# Minibinder variants against bacterial 2,5-didehydrogluconate reductase B

Target, 2,5-didehydrogluconate reductase B: MKTLTIKGVSVPALGLGTWSLNGRDCERAVATAIEAGYRHIDTARAYGNEAEVGAGLRASGIDRGDIFLTTKIWYDDLAAGRFQRATEQSIGTIGVDYADLVLVHWPNADIPLGETLEALAEVKARGLARNVGVSNFPVALMREAIEKHGADLLCNQVEYHPFLKQDAVIAYARSQGLMITAYCPIARGQVMGNATLAEIGRRRGKSEAQVTLRWLVQQDGIAVIPKAGSEKHIRANMEIFDFTLSPEDMAAISALGGDRRLVDPAWAPDWDAA

Starting binder: NEDEKDDMQEEIDLFLLELRFIVRKQGFSEEQNAKFEAMFKRMKAEFIRRLPDMTKEQLEQLMQKFMAEFMKEIERQR

In silico complex, binder last:
Amino acid sequence: MKTLTIKGVSVPALGLGTWSLNGRDCERAVATAIEAGYRHIDTARAYGNEAEVGAGLRASGIDRGDIFLTTKIWYDDLAAGRFQRATEQSIGTIGVDYADLVLVHWPNADIPLGETLEALAEVKARGLARNVGVSNFPVALMREAIEKHGADLLCNQVEYHPFLKQDAVIAYARSQGLMITAYCPIARGQVMGNATLAEIGRRRGKSEAQVTLRWLVQQDGIAVIPKAGSEKHIRANMEIFDFTLSPEDMAAISALGGDRRLVDPAWAPDWDAA
Amino acid sequence: NEDEKDDMQEEIDLFLLELRFIVRKQGFSEEQNAKFEAMFKRMKAEFIRRLPDMTKEQLEQLMQKFMAEFMKEIERQR
């Protein structure tokens, strides 16, 4: 398992995304992932599965200190006071004493950004979160958070896969020493059947999904959190550390990039220009 | 199969998040918001109960039914 070192923090480059995993299926997926060697688990308050993530961690018998755990606070809880209480509730629901990373899940223009960032810094100072970051922040909001408000952020978690260019947000994050966490990294399965990814995979005995995940983790400062509910997919997604993509193959995959944004809900911010 | 059921579960959860967003924009009281949360829990339970035997077309029909119920409750609470 590759780890990133970001601002002195070790982050496993591959995590289990738990979006839409519910109940005992979530608990089993978490335990299976840890058995398979995962050490990074990503959840959110809005997923409604934090209790089951906690149960899966406990069922695995893993030491808490060996897991990098992320949770996220939904956009309607970003006001001062509410953010801190929501964070306390998430930590209690998971059944841990802290998260390794707490994120602002989505920006909310109805709440002053400085207020949210002060609350985020408070939960870190209190030890509820070892680290803090944001998700779904375009460059303009990252710049405001860091340059205007002085926020000390570990990451920005964004949609990123071969069909969606993220050059602007990646360049800005790198210039500030942040990591990027890629969500929907296999484009909801749309990578399957792509001629470029399939040809590269054929040469290496790997699937399009495995080639894609490797392309992401091979980039400096990028972690991935593919969602997987089945044991087959959980284990297959781990098989990305036994090969290396050539510079030519990395370039060919990067050249697939366009504007195919899959997660663009009504509460999304104005995204960066392509 | 498991992949199709996983895809449908994701659609269900996104559908419910979209309904929650609509409620958030109304500016309702805590008591009114709790009524909608109870409705969403009931809807999710019904989705989960039916999921093993549902086609994607049947999922769309159930979502349309729940959207209609939801919109009636929105008007009732306004």

All structures and binding outcomes described here were computed from models of the complex, and none was measured.

## Step 1: Asp13→Tyr + Arg24→His

Asp13→Tyr + Arg24→His left computed binding about level with the start. Both positions lay in the binder's first helix. Tyr13 kept the aspartate's contacts with target Trp19, Ser20 and Asn22 and also reached Tyr47, while His24 met target Tyr75 as well as Asp76. The wider contact brought no clear benefit, and the start remained the parent sequence, the best design so far.

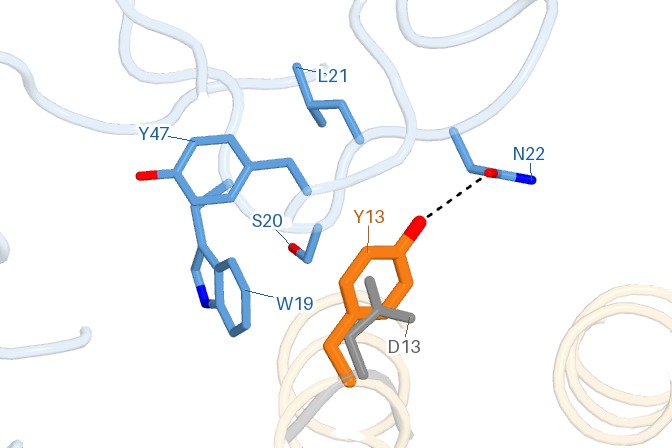
Binder Asp13→Tyr, with the old side chain in gray, the new one in orange, and target Trp19, Ser20, Asn22 and Tyr47 in blue. Dashes in these pictures mark polar contacts in a single prediction; some don't hold up in repeat predictions, and the text doesn't count them.

## Step 2: Phe21→Ile

With Phe21→Ile, computed binding went down sharply. In the parent sequence, this first-helix phenylalanine rested against target Tyr75, Ala266 and Trp267. The variant could not be placed reliably on the target and was dropped. A short, branched side chain probably could not stand in for a flat ring in this aromatic patch.

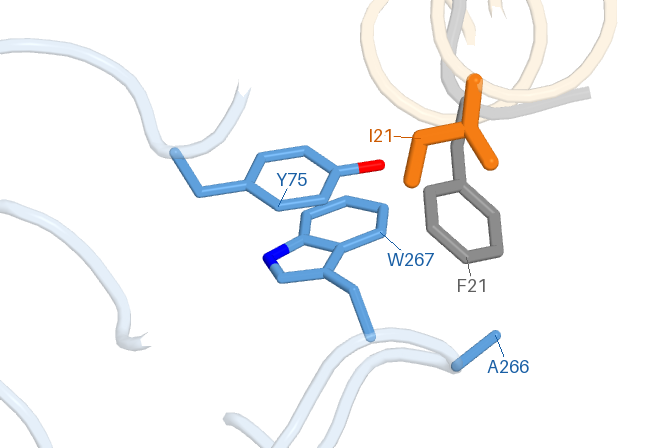
Binder Phe21→Ile beside target Tyr75, Ala266 and Trp267.

## Step 3: Leu17→Val + Lys44→Ile

Computed binding fell steeply with Leu17→Val + Lys44→Ile, and neither was kept. Binder Leu17 had nestled against target Trp19, Trp74 and Trp267, while Lys44, in the second helix, had hydrogen-bonded to target Asn22. The variant gave no trustworthy bound arrangement. Valine has less reach than leucine, and an isoleucine side chain cannot hydrogen-bond, so either replacement could have been responsible.

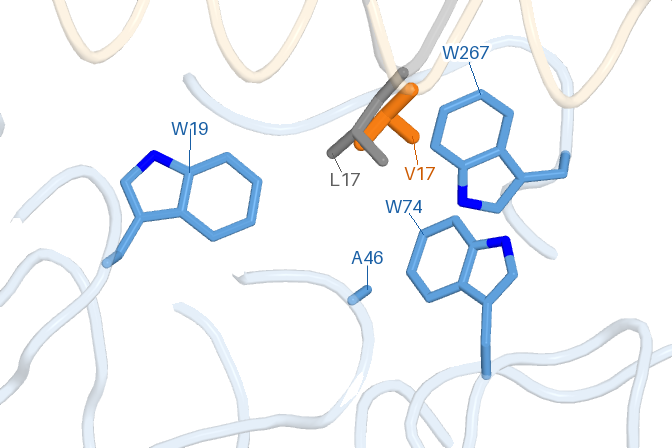
Binder Leu17→Val among target Trp19, Ala46, Trp74 and Trp267.

## Step 4: Asp7→Leu

Asp7→Leu sent computed binding up by a large margin. The aspartate, early in the first helix, had made no consistent contact, whereas leucine lay against target Arg188. Arginine has a hydrocarbon stem that can plausibly accept such a nonpolar neighbor. Binder Glu10 also gained a salt bridge to target Lys227 and lost its hydrogen bond to Trp19, so part of the benefit may have been indirect. Leu7 entered the parent sequence.

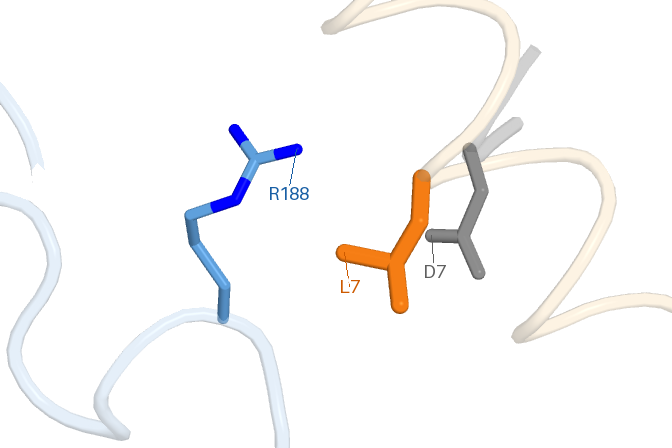
Binder Asp7→Leu next to target Arg188.

## Step 5: Glu2→Ser + Asp13→Pro

Glu2→Ser + Asp13→Pro brought computed binding far down, and the pair was discarded. Ser2 gave up a faint contact with target Ser230, while Pro13 still met target Trp19 and Ser20. Binder Gln9 gained a hydrogen bond to the target's Ser20 backbone, but binder Lys25 lost a salt bridge to target Asp110. Proline lacks the backbone amide hydrogen that a helix relies on and may have distorted the first helix, although it was not tested alone.

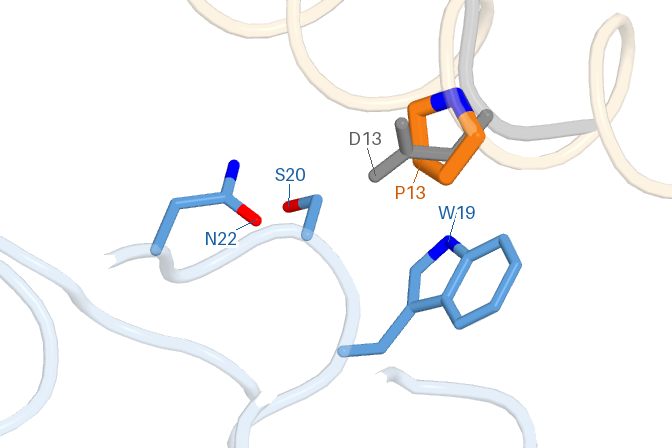
Binder Asp13→Pro with target Trp19, Ser20 and Asn22.

## Step 6: Gln9→Lys + Phe21→Tyr

Computed binding hardly moved with Gln9→Lys + Phe21→Tyr. Binder Tyr21 occupied the same target patch as phenylalanine. Lys9 only grazed target Ser20 and Asp25, where glutamine had sat against Ser20, and the bridge from binder Lys25 to target Asp110 disappeared. The preserved ring contacts may have mattered more than these losses. The parent sequence stayed as it was.

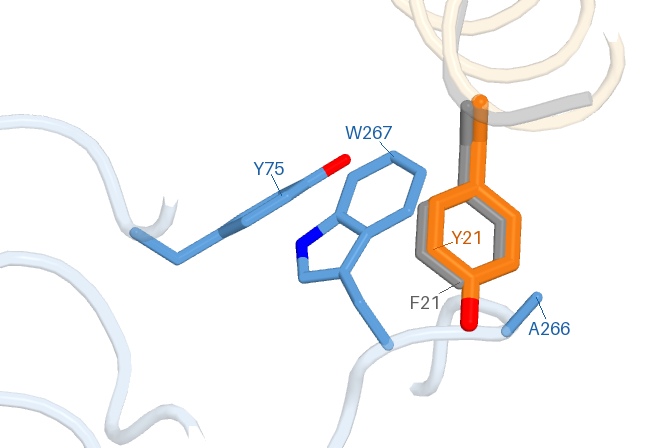
Binder Phe21→Tyr against target Tyr75, Ala266 and Trp267.

## Step 7: Leu14→Met + Ile48→Leu

After Leu14→Met + Ile48→Leu, computed binding went up, and both joined the parent sequence. Binder Leu14 had only skimmed target Trp19 and Trp267, but the longer, flexible methionine settled against Trp267. In the second helix, Leu48 lightly reached target Asn22, where isoleucine had made no lasting contact.

The gain came even though binder Gln9 loosened from target Ser20 and binder Lys25 lost its bridge to target Asp110. Methionine's fit against an aromatic ring was a plausible cause, but the two replacements were not tested separately.

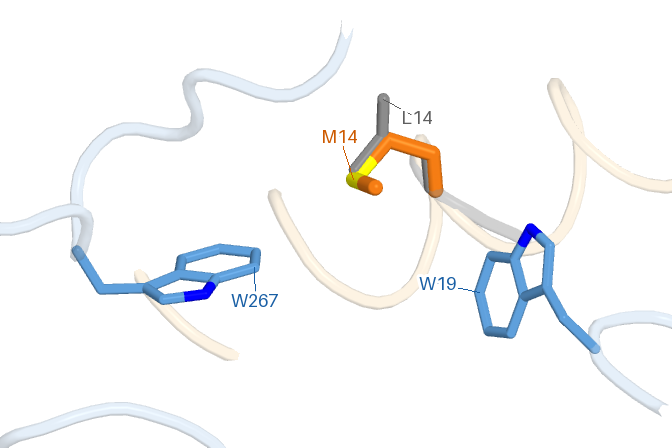
Binder Leu14→Met near target Trp19 and Trp267.

## Step 8: Phe21→Tyr

On its own, Phe21→Tyr left computed binding essentially unchanged and was not adopted. Either ring lay against target Tyr75, Ala266 and Trp267. Set beside the isoleucine result, this suggested that the ring was the useful feature and that the hydroxyl added little.

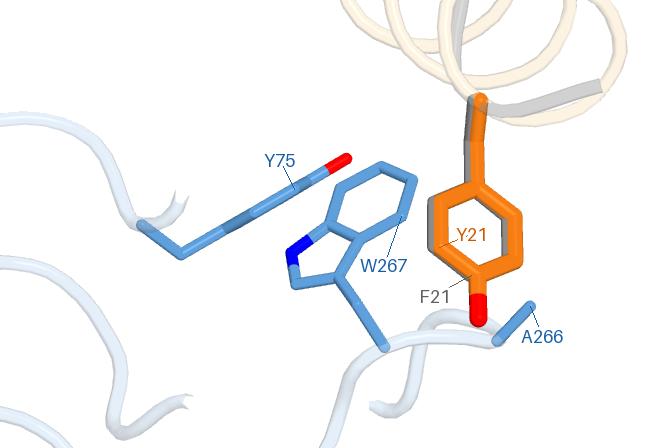
Binder Phe21→Tyr with target Tyr75, Ala266 and Trp267 around it.

## Step 9: Asp6→Leu + Leu7→His

Asp6→Leu + Leu7→His lowered computed binding, so the parent sequence stood. Binder Asp6 had formed a salt bridge with target Lys227, which the uncharged Leu6 only brushed. His7 still leaned on target Arg188, but binder Glu10 lost its bridge to that arginine. Poorer charge pairing with this basic part of the target probably explained the decline, and either replacement could have contributed.

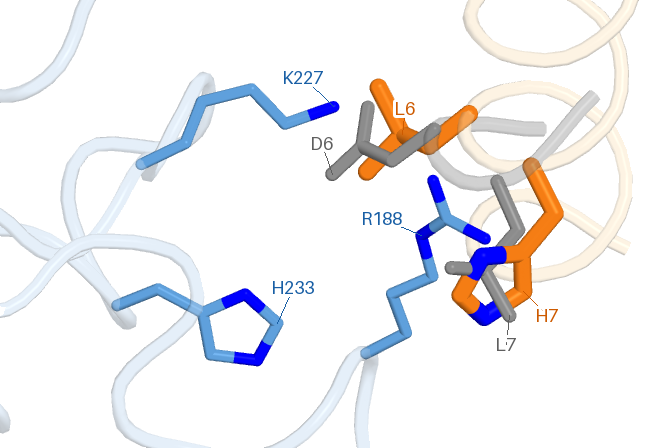
Binder Asp6→Leu + Leu7→His beside target Arg188, Lys227 and His233.

## Step 10: Leu48→Met

Computed binding held roughly steady with Leu48→Met, which was not carried forward. The light touch on target Asn22 vanished. Elsewhere, binder Gln9 and Asp13 gained hydrogen bonds to target Ser20, while binder Asp6 lost its bridge to target Lys227 and binder Arg24 left target Tyr75. These shifts may have offset one another, and position 48 appeared peripheral.

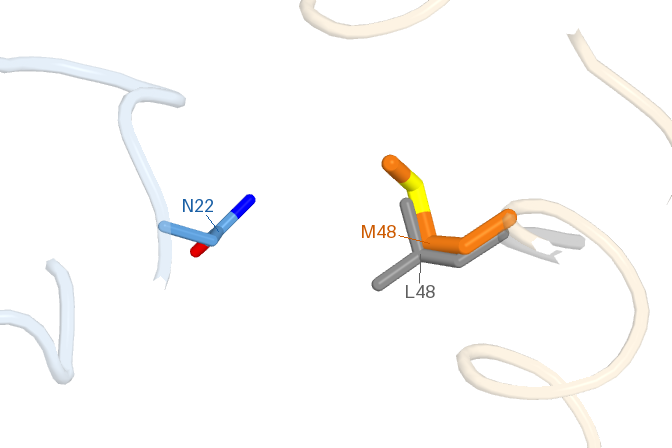
Binder Leu48→Met near target Asn22.

## Step 11: Asp6→Trp + Glu10→Ala

With Asp6→Trp + Glu10→Ala, computed binding went down, and the pair was set aside. Both binder acids had paired with target Lys227, and Glu10 had also engaged Arg188 and Trp19. Trp6 spread over target Leu21, Asp25 and Gly229 and made a backbone hydrogen bond to Lys227, while Ala10 made one to target Ser20. Binder Lys5 gained a bridge to target Asp25. The new contacts apparently did not make up for the lost charge pairs.

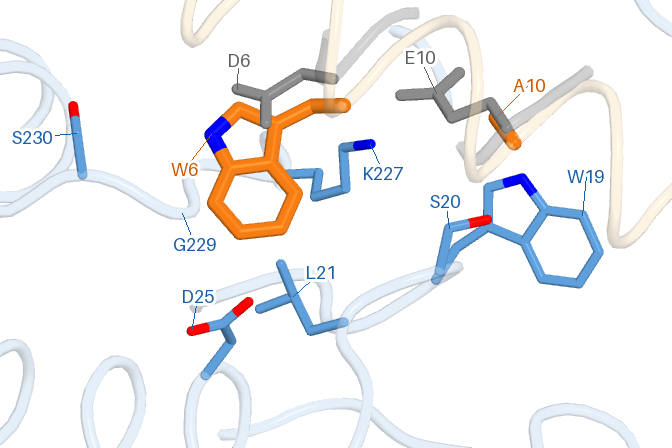
Binder Asp6→Trp + Glu10→Ala with target Trp19, Ser20, Leu21, Asp25, Lys227 and Gly229.

## Step 12: Gln9→Ser + Glu11→Asp

Gln9→Ser + Glu11→Asp raised computed binding, and the variant became the parent sequence. Binder Gln9 had made only glancing contact with target Ser20 and Asn22, whereas Ser9 hydrogen-bonded to the Ser20 backbone. Asp11 turned glutamate's marginal contact with target Arg188 into a salt bridge, although binder Asp6 lost its bridge to target Lys227. The shorter side chains may have placed their polar groups better, but neither could be credited alone.

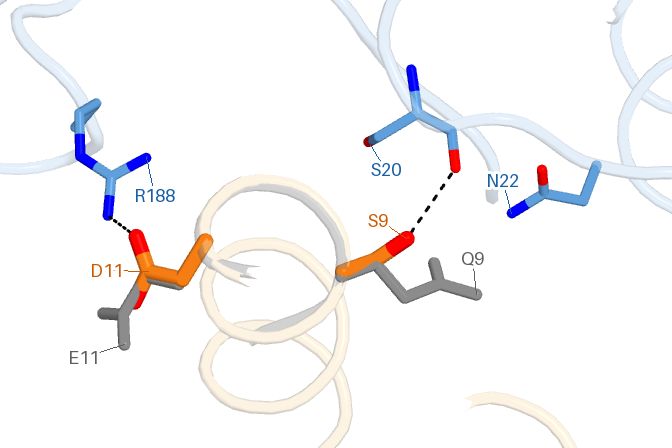
Binder Gln9→Ser + Glu11→Asp alongside target Ser20, Asn22 and Arg188.

## Step 13: Asp3→Leu + Phe21→Leu

Computed binding dropped with Asp3→Leu + Phe21→Leu, and neither was retained. Binder position 3 exchanged a hydrogen bond to target His233 for contact with Gly189. Leu21 still met target Tyr75 and Trp267 but missed Ala266, and binder Met14 came away from target Trp19. Leucine probably filled the aromatic patch less fully than a ring did, though the lost hydrogen bond could also have counted.

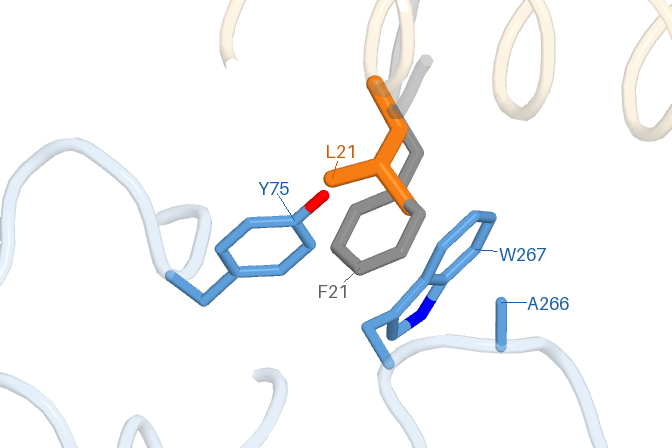
Binder Phe21→Leu facing target Tyr75, Ala266 and Trp267.

## Step 14: Phe21→Tyr + Arg50→Gln

Phe21→Tyr + Arg50→Gln made no appreciable difference to computed binding. Tyr21 again preserved the contacts with target Tyr75, Ala266 and Trp267, and position 50, in the binder's second helix, had no stable target partner before or after. Binder Arg24 lost its salt bridge to target Asp76 at no evident cost. The parent sequence was kept.

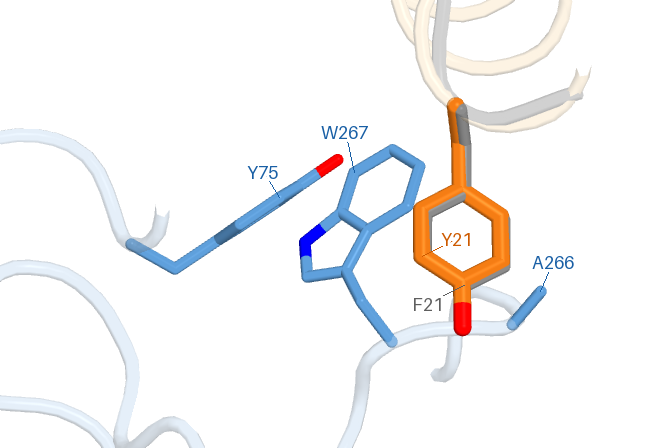
Binder Phe21→Tyr next to target Tyr75, Ala266 and Trp267.

## Step 15: Glu10→Tyr

The single replacement Glu10→Tyr drove computed binding far down and was rejected. Glutamate had lain against target Trp19 and Ser20 while bridging to Arg188 and Lys227. Tyrosine still touched Trp19 and both basic residues but offered them no negative charge. Binder Asp11 also lost its bridge to target Arg188, and a renewed bridge from binder Asp6 to target Lys227 did not compensate. This pointed to charge as the main need at position 10.

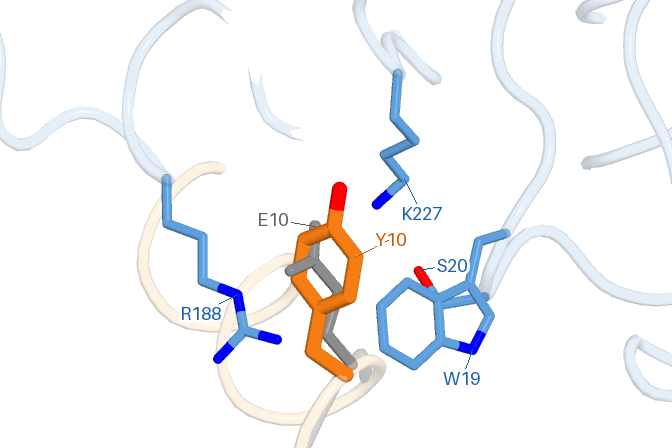
Binder Glu10→Tyr among target Trp19, Ser20, Arg188 and Lys227.

## Step 16: Ser9→Gln + Glu10→Val

A large fall in computed binding followed Ser9→Gln + Glu10→Val, leaving the parent sequence in place. Gln9 lacked serine's hydrogen bond to the target's Ser20 backbone, and Val10 kept only the contact with target Trp19. Binder Asp11 lost its bridge to target Arg188 and binder Leu17 parted from target Trp19, although binder Asp6 again paired with target Lys227. The result fitted a need for an acid at position 10, with the loss of serine possibly adding to the cost.

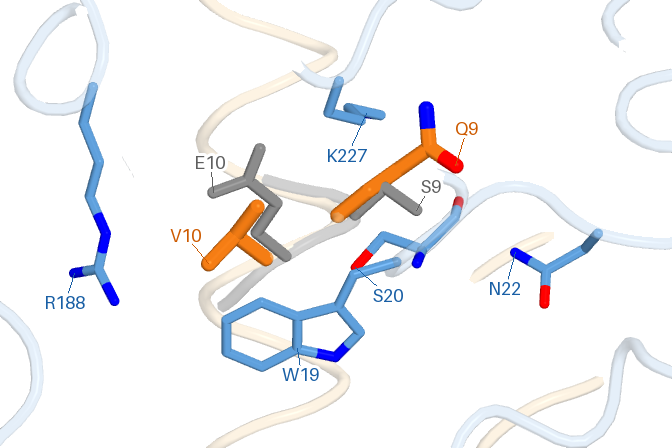
Binder Ser9→Gln + Glu10→Val with target Trp19, Ser20, Asn22, Arg188 and Lys227.

## Asp7→Leu + Gln9→Ser + Glu11→Asp + Leu14→Met + Ile48→Leu

The best design overall combined the replacements from steps 4, 7 and 12. Its computed binding was far above that of the start, and its interface was predicted with confidence.

Final binder: NEDEKDLMSEDIDMFLLELRFIVRKQGFSEEQNAKFEAMFKRMKAEFLRRLPDMTKEQLEQLMQKFMAEFMKEIERQR

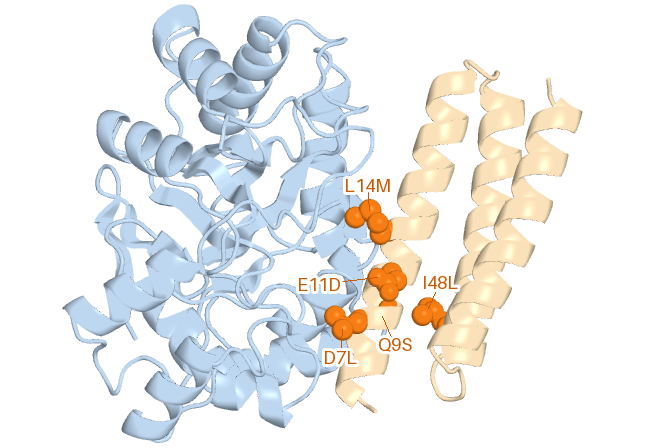
The final complex, with the target in pale blue, the binder in pale orange and the side chains that differ from the start as orange spheres.

The predictions favored a first helix that matched both a basic and an aromatic region of the target. At the basic region, they preferred binder Glu10 bridging to target Arg188 and Lys227, with Leu7 and Asp11 also engaging Arg188. Nearby, the small, polar Ser9 hydrogen-bonded to the target's Ser20 backbone. At the aromatic region, they favored nonpolar Met14 and Leu17 against the target's tryptophans, and a phenylalanine or tyrosine at binder position 21 against target Tyr75, Ala266 and Trp267. Single replacements supported the choices at positions 7, 10 and 21, while the evidence for 9, 11, 14 and 17 came from pairs.

Binder positions 13, 24, 48 and 50 tolerated some variation. The predictions argued against removing the acid at position 10 or exchanging the ring at 21 for an aliphatic side chain. Less certainly, they also disfavored shortening Leu17, giving up the acid at position 6 and putting proline in the middle of the first helix.